# Fitting a nanobody to ribosomal protein eS27

This site asks one binder surface to satisfy two kinds of chemistry: strands that expose aromatic and aliphatic side chains, and adjoining loops rich in hydroxyl, imidazole and charged groups. The target is small ribosomal subunit protein eS27 from the TACK group of archaea, and the binder is a 118-residue nanobody.

Target sequence: MKKENIMVPKPRSAFLSVQCEKCGEKAIVFSHTTTNINCKSCGELLAERSGGLANIYGKVLGALDE

Starting binder: EVQLVESGGGLVQPGGSLTLSCAASGSSSPPYAMAWYRQAPGKKRELVAGIDSGGGTEYADSVKGRFTISRDNAKNSVYLQMNSLRAEDTAVYYCAVALSPYELELHWGQGTLVTVSS

The two are predicted to dock like this:
């Protein structure tokens, strides 16, 4: 299965809003981020590099560029 | 307050080239990610290309092989090199910037018109 077997909307956009499920803080994730994005408050990993579309571990709330 | 200064749009013949520039003035550090979008008349705005601080890139399928996004972190700037331009590339091109993963806001430029016409 490709990375897309995580049921994330196929964005026409580069910027996703992601919420930490532990503390509720939000972050913006570039869809092809090359760095890990951690929750600012609790440090929980929200997104990590995969060499393509990022692996996203928080709740995807939607796209900011729509 | 950050401001985006776009330049490089204009009229070009099919097969021609243009370079778009966007500088994020008022920022003391390189933005987390920057991108170019376009909107043609009667169509929805679409992602053209994006780039993050580590050089990760994304391109729309319609522009792969013709357009190249790059950035200069010292100048807080993003560039779009557009080659082999076609009439369907005619649109207003917008720069968008995410300053930080934690600011929860995109900053948008005013747009620059690119017209590809004989």
């Amino acid at each position: 299965m490709k990375k897309e077997n995580i049921m994330v909307p196929k964005p026409r956009s580069a910027f996703l809003s992601v919420q930490c499920e532990k503390c509720g803080e939000k972050a913006i994730v570039f869809s092809h981020t090359t760095t890990n994005i951690n929750c600012k408050s609790c440090g929980e990993l929200l997104a990590e590099r995969s060499g393509g579309l990022a692996n996203i571990y928080g709740k995807v709330l939607g796209a900011l560029d729509e | 307050e950050v401001q985006l200064v776009e330049s490089g749009g204009g009229l070009v013949q099919p097969g021609g080239s243009l370079t778009l520039s966007c500088a994020a003035s008022g920022s003391s550090s390189p933005p987390y990610a920057m991108a170019w979008y376009r909107q043609a008349p009667g169509k929805k705005r679409e992602l053209v290309a994006g780039i993050d601080s580590g050089g990760g890139t994304e391109y729309a399928d319609s522009v792969k092989g013709r357009f190249t996004i790059s950035r200069d972190n010292a100048k807080n700037s993003v560039y779009l090199q557009m080659n082999s331009l076609r009439a369907e590339d005619t649109a207003v091109y917008y720069c968008a910037v995410a300053l930080s993963p934690y600011e929860l806001e995109l900053h948008w430029g005013q747009g620059t018109l690119v017209t590809v016409s004989s």

Initially, binder Ala33, Ala35, Ala98 and Leu106 gather around target Phe15. The binder's CDR2 loop faces the target from Phe30 to Thr34, while CDR3 runs beside target Lys26 to Ile28. All structures and binding effects are computed, not measured.

## 1. P101L + L104P

P101L + L104P is a predicted upgrade to binding and becomes the baseline. In CDR3, Leu101 keeps proline's backbone hydrogen bond with target Ile28 and its contact with target Ile37. Position 104 moves from target Lys26 and Ala27 to Ile28. Binder Tyr32 also shifts from target Ile37 to Ile28, and binder Glu58 loses its hydrogen bond to target His32. This mutant alone cannot apportion credit between the edits.

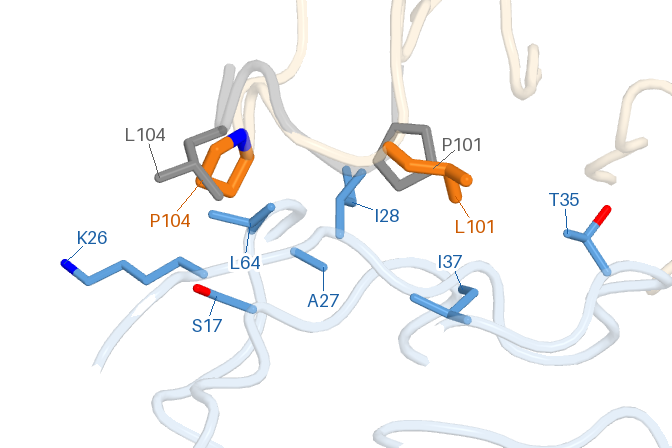
P101L + L104P near target Lys26, Ala27, Ile28 and Ile37, with old side chains gray, new ones orange and target residues blue. In every panel, a dashed line is a polar contact in that particular model; only those that persist from model to model count as bonds in the text.

## 2. A33M

A33M renders the binder less potent in predicted binding. Ala33 of CDR1 rests against target Phe15 and Phe30, whereas the methionine mutant cannot be placed reliably. The space beside these rings probably cannot hold a longer side chain.

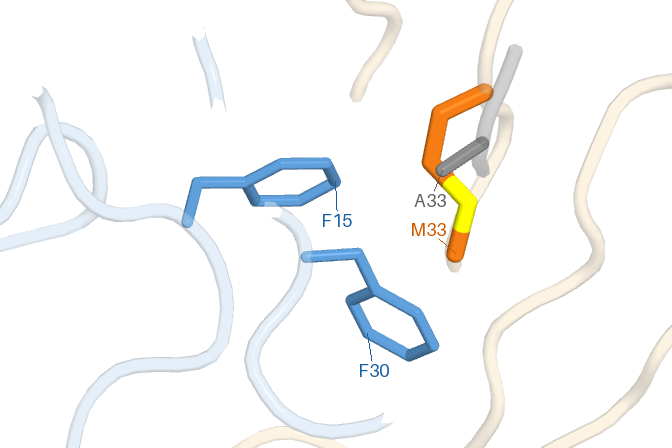
A33M beside target Phe15 and Phe30.

## 3. T57I

T57I appears to leave computed affinity higher, and it is carried forward. This CDR2 position only grazes target Phe30 and His32 before and after, so contacts do not explain the gain. Isoleucine retains threonine's β-branching, which may suit the local backbone.

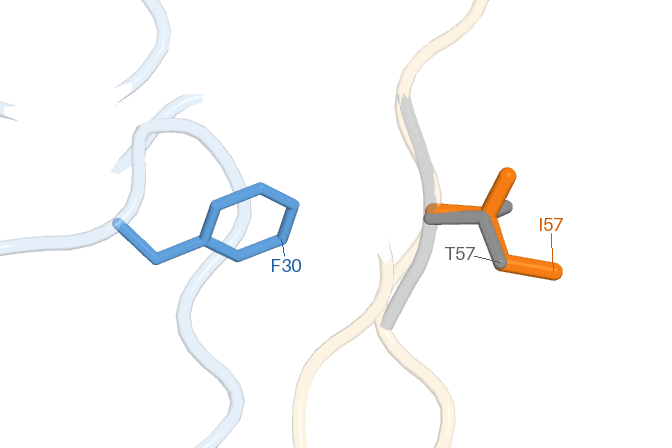
T57I near target Phe30.

## 4. L101P

L101P counts as a loss for predicted binding, so Leu101 stays. Both residues bond to the backbone of target Ile28 and touch target Ile37. With proline, binder Tyr32 returns from target Ile28 to Ile37, and binder Tyr37 meets target Phe15. The reversion isolates a benefit of leucine, possibly through the seating of neighbouring residues.

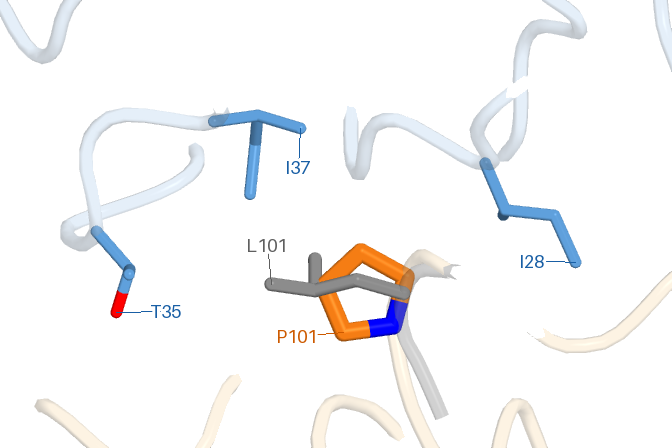
L101P near target Ile28, Thr35 and Ile37.

## 5. D52I

D52I amounts to a large downgrade in modelled binding. Asp52 of CDR2 lies against target Phe30, Thr33 and Thr34, hydrogen-bonding to the last through both backbone and side chain. Isoleucine cannot make these bonds and merely brushes target Phe15. Binder Tyr32 loses its hold on target Phe30 and Thr33, and new contacts by binder Glu58, Leu101 and Pro104 do not compensate. Aspartate likely anchors the pose.

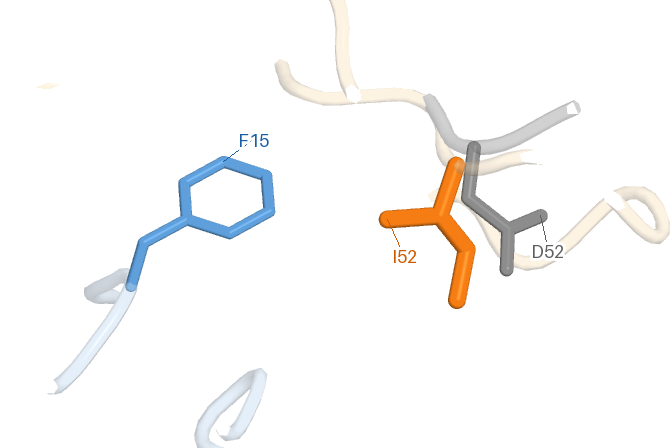
D52I near target Phe15, with the old binder superposed on the new pose.

## 6. E58D

E58D makes the binder more potent in predicted binding and joins the baseline. Asp58 preserves the hydrogen bond to target Ser31 and the contact with target His32, and adds packing against target Phe30. Being a methylene shorter, it may let CDR2 settle more snugly while keeping its charge.

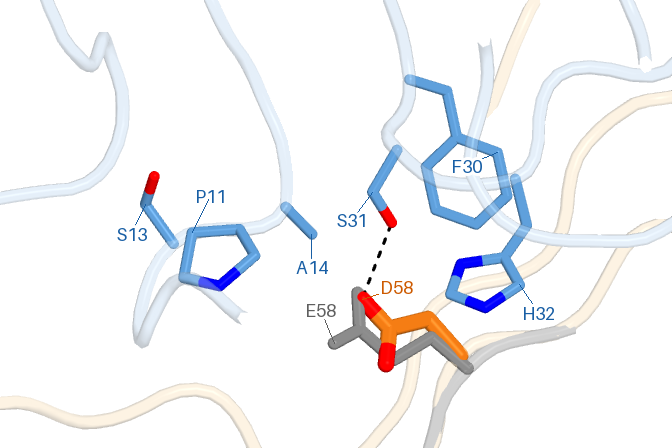
E58D beside target Phe30, Ser31 and His32.

## 7. D52Y + G54Y

D52Y + G54Y appears to leave computed affinity far lower. In the baseline, binder Asp52 bonds to target Thr34 and binder Gly54 skims it; the mutant has no dependable pose. Losing the carboxylate and crowding the loop with rings are both plausible causes, which this pair does not separate.

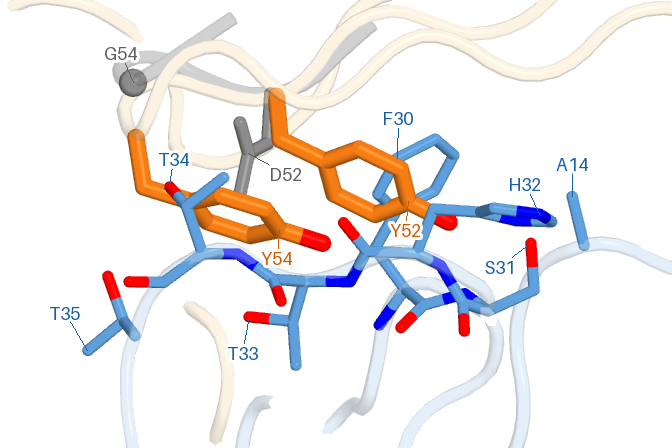
D52Y + G54Y overlaid on the earlier pose, near target Phe30, Thr33 and Thr34.

## 8. G56F

G56F is a heavy loss for predicted binding. Gly56 of CDR2 lightly touches target Phe30, His32 and Thr34, but with phenylalanine no convincing complex emerges. Glycine may be needed for its small size or for backbone angles that other residues disfavor.

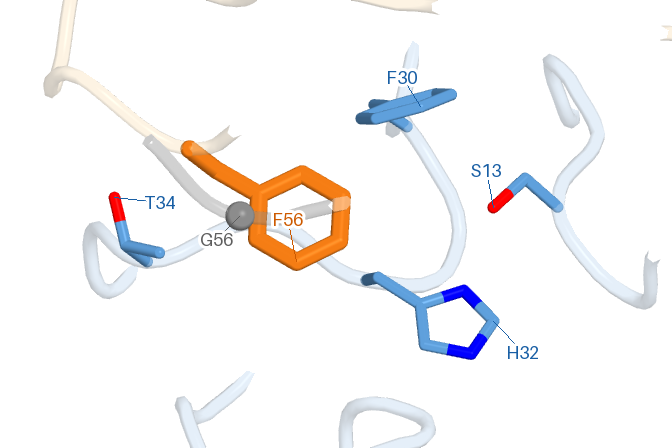
G56F near target Phe30, His32 and Thr34.

## 9. S28D

S28D can be regarded as neutral for modelled binding and is not retained. Neither serine nor aspartate at this CDR1 position makes a lasting target contact, so the added charge probably faces solvent.

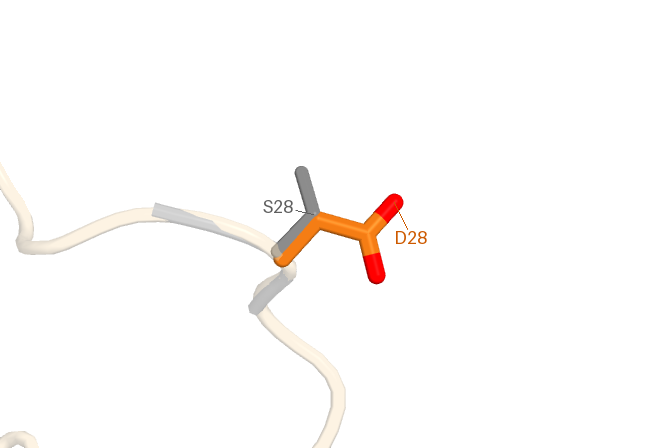
S28D, with no target residue close enough to draw.

## 10. G55N

G55N renders the binder neither more nor less potent in predicted binding, and Gly55 stays. Both residues only skim target Thr34. This CDR2 position apparently has room for asparagine but offers its amide no useful partner.

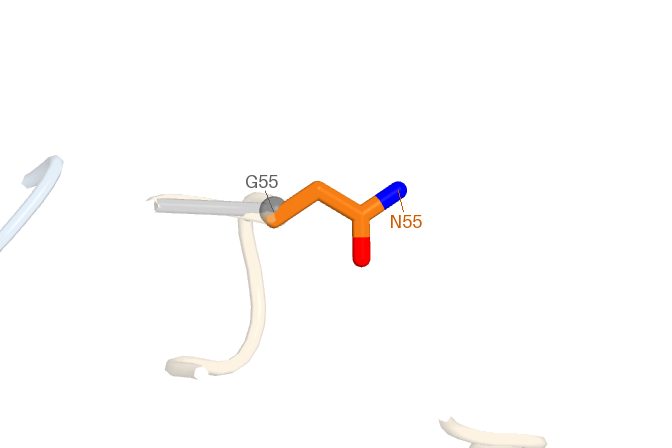
G55N, with no target residue within drawing range.

## 11. D58H + E103D

D58H + E103D seems to leave computed affinity lower. His58 keeps aspartate's contacts with target Phe30, Ser31 and His32 and adds target Ala14, while binder position 103 remains marginal to target Ile28. The contacts do not explain the decline. Removing the charge at 58 may matter, but neither edit is isolated.

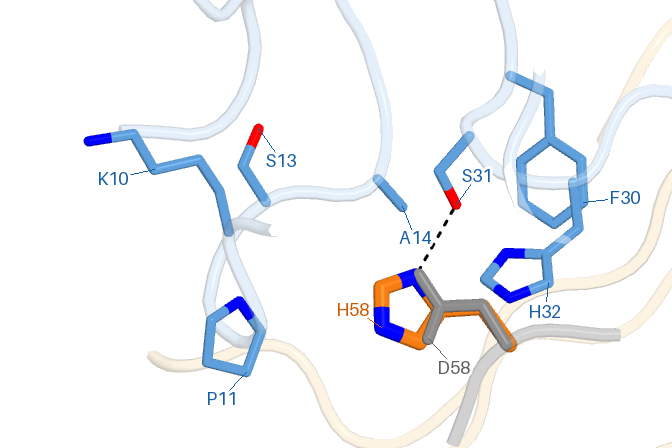
D58H near target Ala14, Phe30, Ser31 and His32.

## 12. Y102D

Y102D is a setback for predicted binding. Tyr102 of CDR3 lies against target Ala27 and Lys40 and hydrogen-bonds to the backbone of target Asn38. Aspartate retains only the lysine contact. A potential charge pair apparently cannot replace the ring's surface and the hydroxyl's reach.

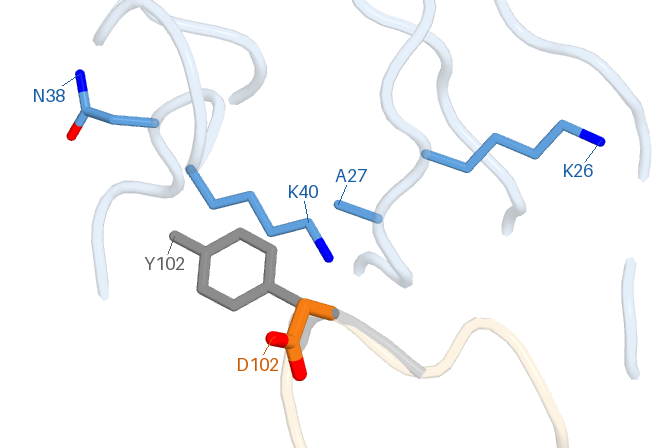
Y102D beside target Ala27, Asn38 and Lys40.

## 13. G56V

G56V represents a severe downgrade to modelled binding. Valine presses on target His32 and Thr34, which glycine only grazes. Meanwhile, binder Tyr32 and Asp52 lose target Thr33, and binder Ala33 loses target Phe30. The branched side chain may wedge the surfaces apart or strain CDR2.

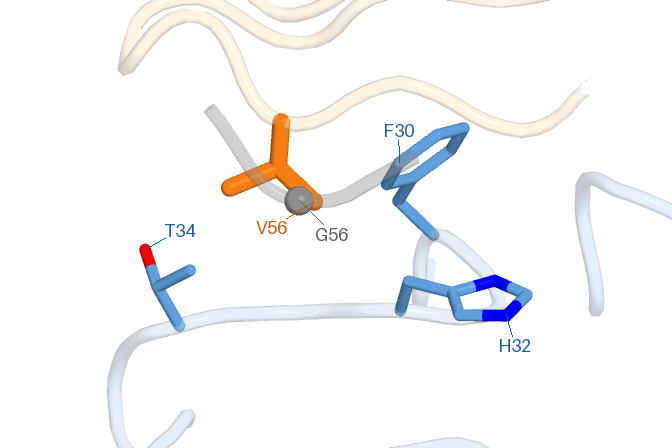
G56V near target Phe30, His32 and Thr34.

## 14. D52Y + L106R

D52Y + L106R renders the binder far less potent in predicted binding. In the baseline, Asp52 bonds to target Thr34, and binder Leu106 contacts target Phe15, Leu64 and Asp65. The mutant cannot be positioned with confidence. Loss of Asp52 could suffice, as D52I suggests, so arginine's own effect is unknown.

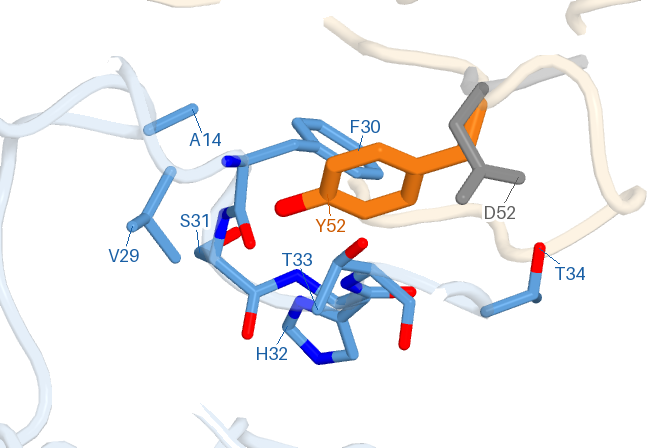
D52Y overlaid on the earlier pose, near target Phe30, Thr33 and Thr34.

## 15. I57P

I57P appears to leave computed affinity much lower. Isoleucine's faint contacts with target Phe30 and His32 disappear, which seems too little to explain the drop. Proline restricts the backbone and lacks an amide hydrogen, so it may distort CDR2 between Gly56 and Asp58.

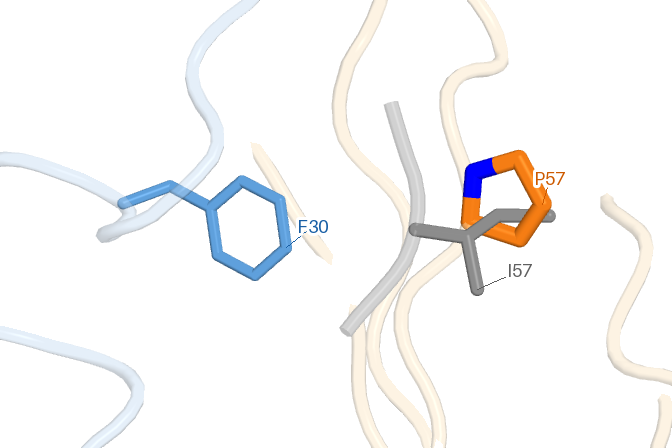
I57P near target Phe30.

## 16. I57T + L101P

I57T + L101P counts as a major loss for predicted binding. Both positions keep their direct contacts. Binder Tyr32 again trades target Ile28 for Ile37, and a new hydrogen bond from the backbone of binder Gly54 to target Thr34 brings no rescue. The decline exceeds that of L101P alone, consistent with both Ile57 and Leu101 contributing.

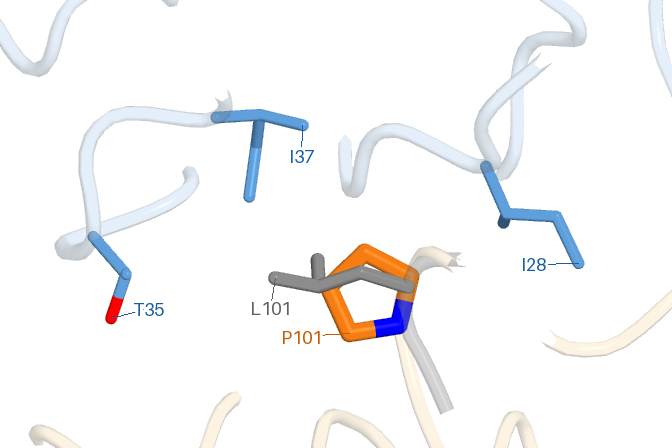
L101P beside target Ile28, Thr35 and Ile37.

## 17. Y32I

Y32I is a neutral edit for modelled binding, and Tyr32 stays. Tyrosine contacts target Ile28 and Phe30 and hydrogen-bonds to target Thr33 and the Phe30 backbone. Isoleucine just brushes target Ile28, and binder Asp52 loses target Thr33. The contacts do not explain this tolerance, which cautions against attributing other outcomes to Tyr32 alone.

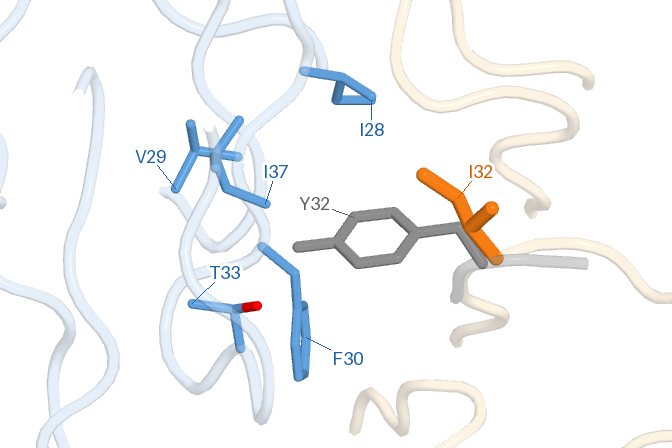
Y32I near target Ile28, Phe30 and Thr33.

## 18. A33W + G56F

A33W + G56F makes the binder much less potent in predicted binding. Large rings replace the alanine against target Phe15 and Phe30 and the glycine near target His32 and Thr34, and no reliable pose results. Crowding is plausible, but G56F is already very damaging alone, leaving tryptophan's share unresolved.

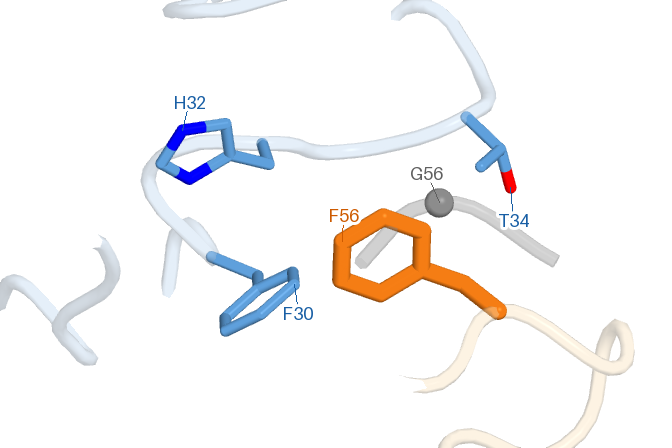
G56F beside target Phe30, His32 and Thr34.

## 19. G56L

G56L seems to leave computed affinity far lower. Glycine's light contact with target Phe30, His32 and Thr34 gives way to an uncertain placement. Leucine, valine and phenylalanine all fare badly here, suggesting a limit on bulk or backbone geometry regardless of side-chain shape.

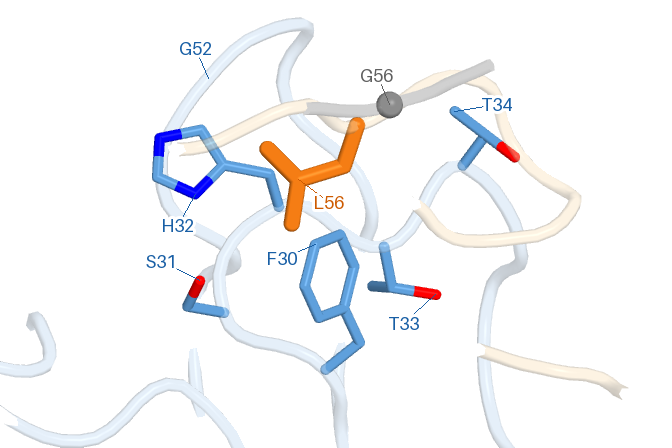
G56L overlaid on the earlier pose, near target Phe30, His32 and Thr34.

## The resulting design

The best design is mutant 6, carrying T57I + E58D + P101L + L104P. Its predicted binding is far better than that of the starting binder, and its interface is modelled with moderate confidence.

Final binder: EVQLVESGGGLVQPGGSLTLSCAASGSSSPPYAMAWYRQAPGKKRELVAGIDSGGGIDYADSVKGRFTISRDNAKNSVYLQMNSLRAEDTAVYYCAVALSLYEPELHWGQGTLVTVSS

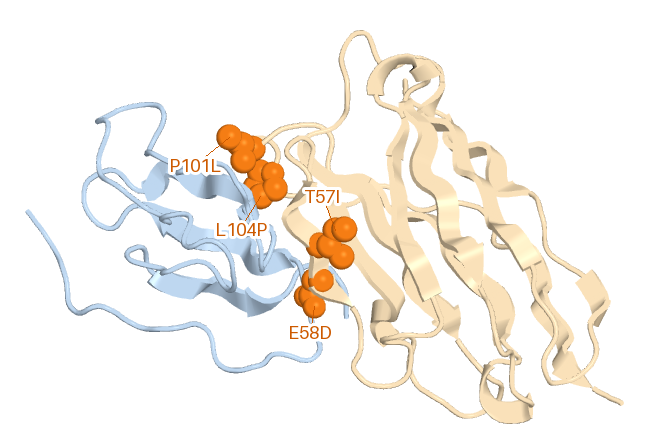
The final complex, with the target pale blue, the binder pale orange and side chains changed from the start as orange spheres.

## What the target favors

Against the target's polar Ser31 to Thr34 loop, the predictions favor short carboxylates: binder Asp52 for target Thr34 and binder Asp58 for target Ser31. Between them, they favor Gly56 and Ile57, probably for loop shape and fit, since neither makes much contact.

Along the strands, they favor a small residue at binder position 33 against target Phe15 and Phe30, leucine over proline at 101 beside target Ile28 and Ile37, and tyrosine over aspartate at 102, reaching target Ala27, Asn38 and Lys40. Binder Pro104 and Leu106 supply further nonpolar contact, although neither is tested alone. Binder positions 28, 32 and 55 tolerate the substitutions tried, without gain.

The predictions argue against replacing Asp52, adding bulk at binder positions 33 or 56, and placing proline at 57. Added contact alone does not ensure better predicted binding at this site.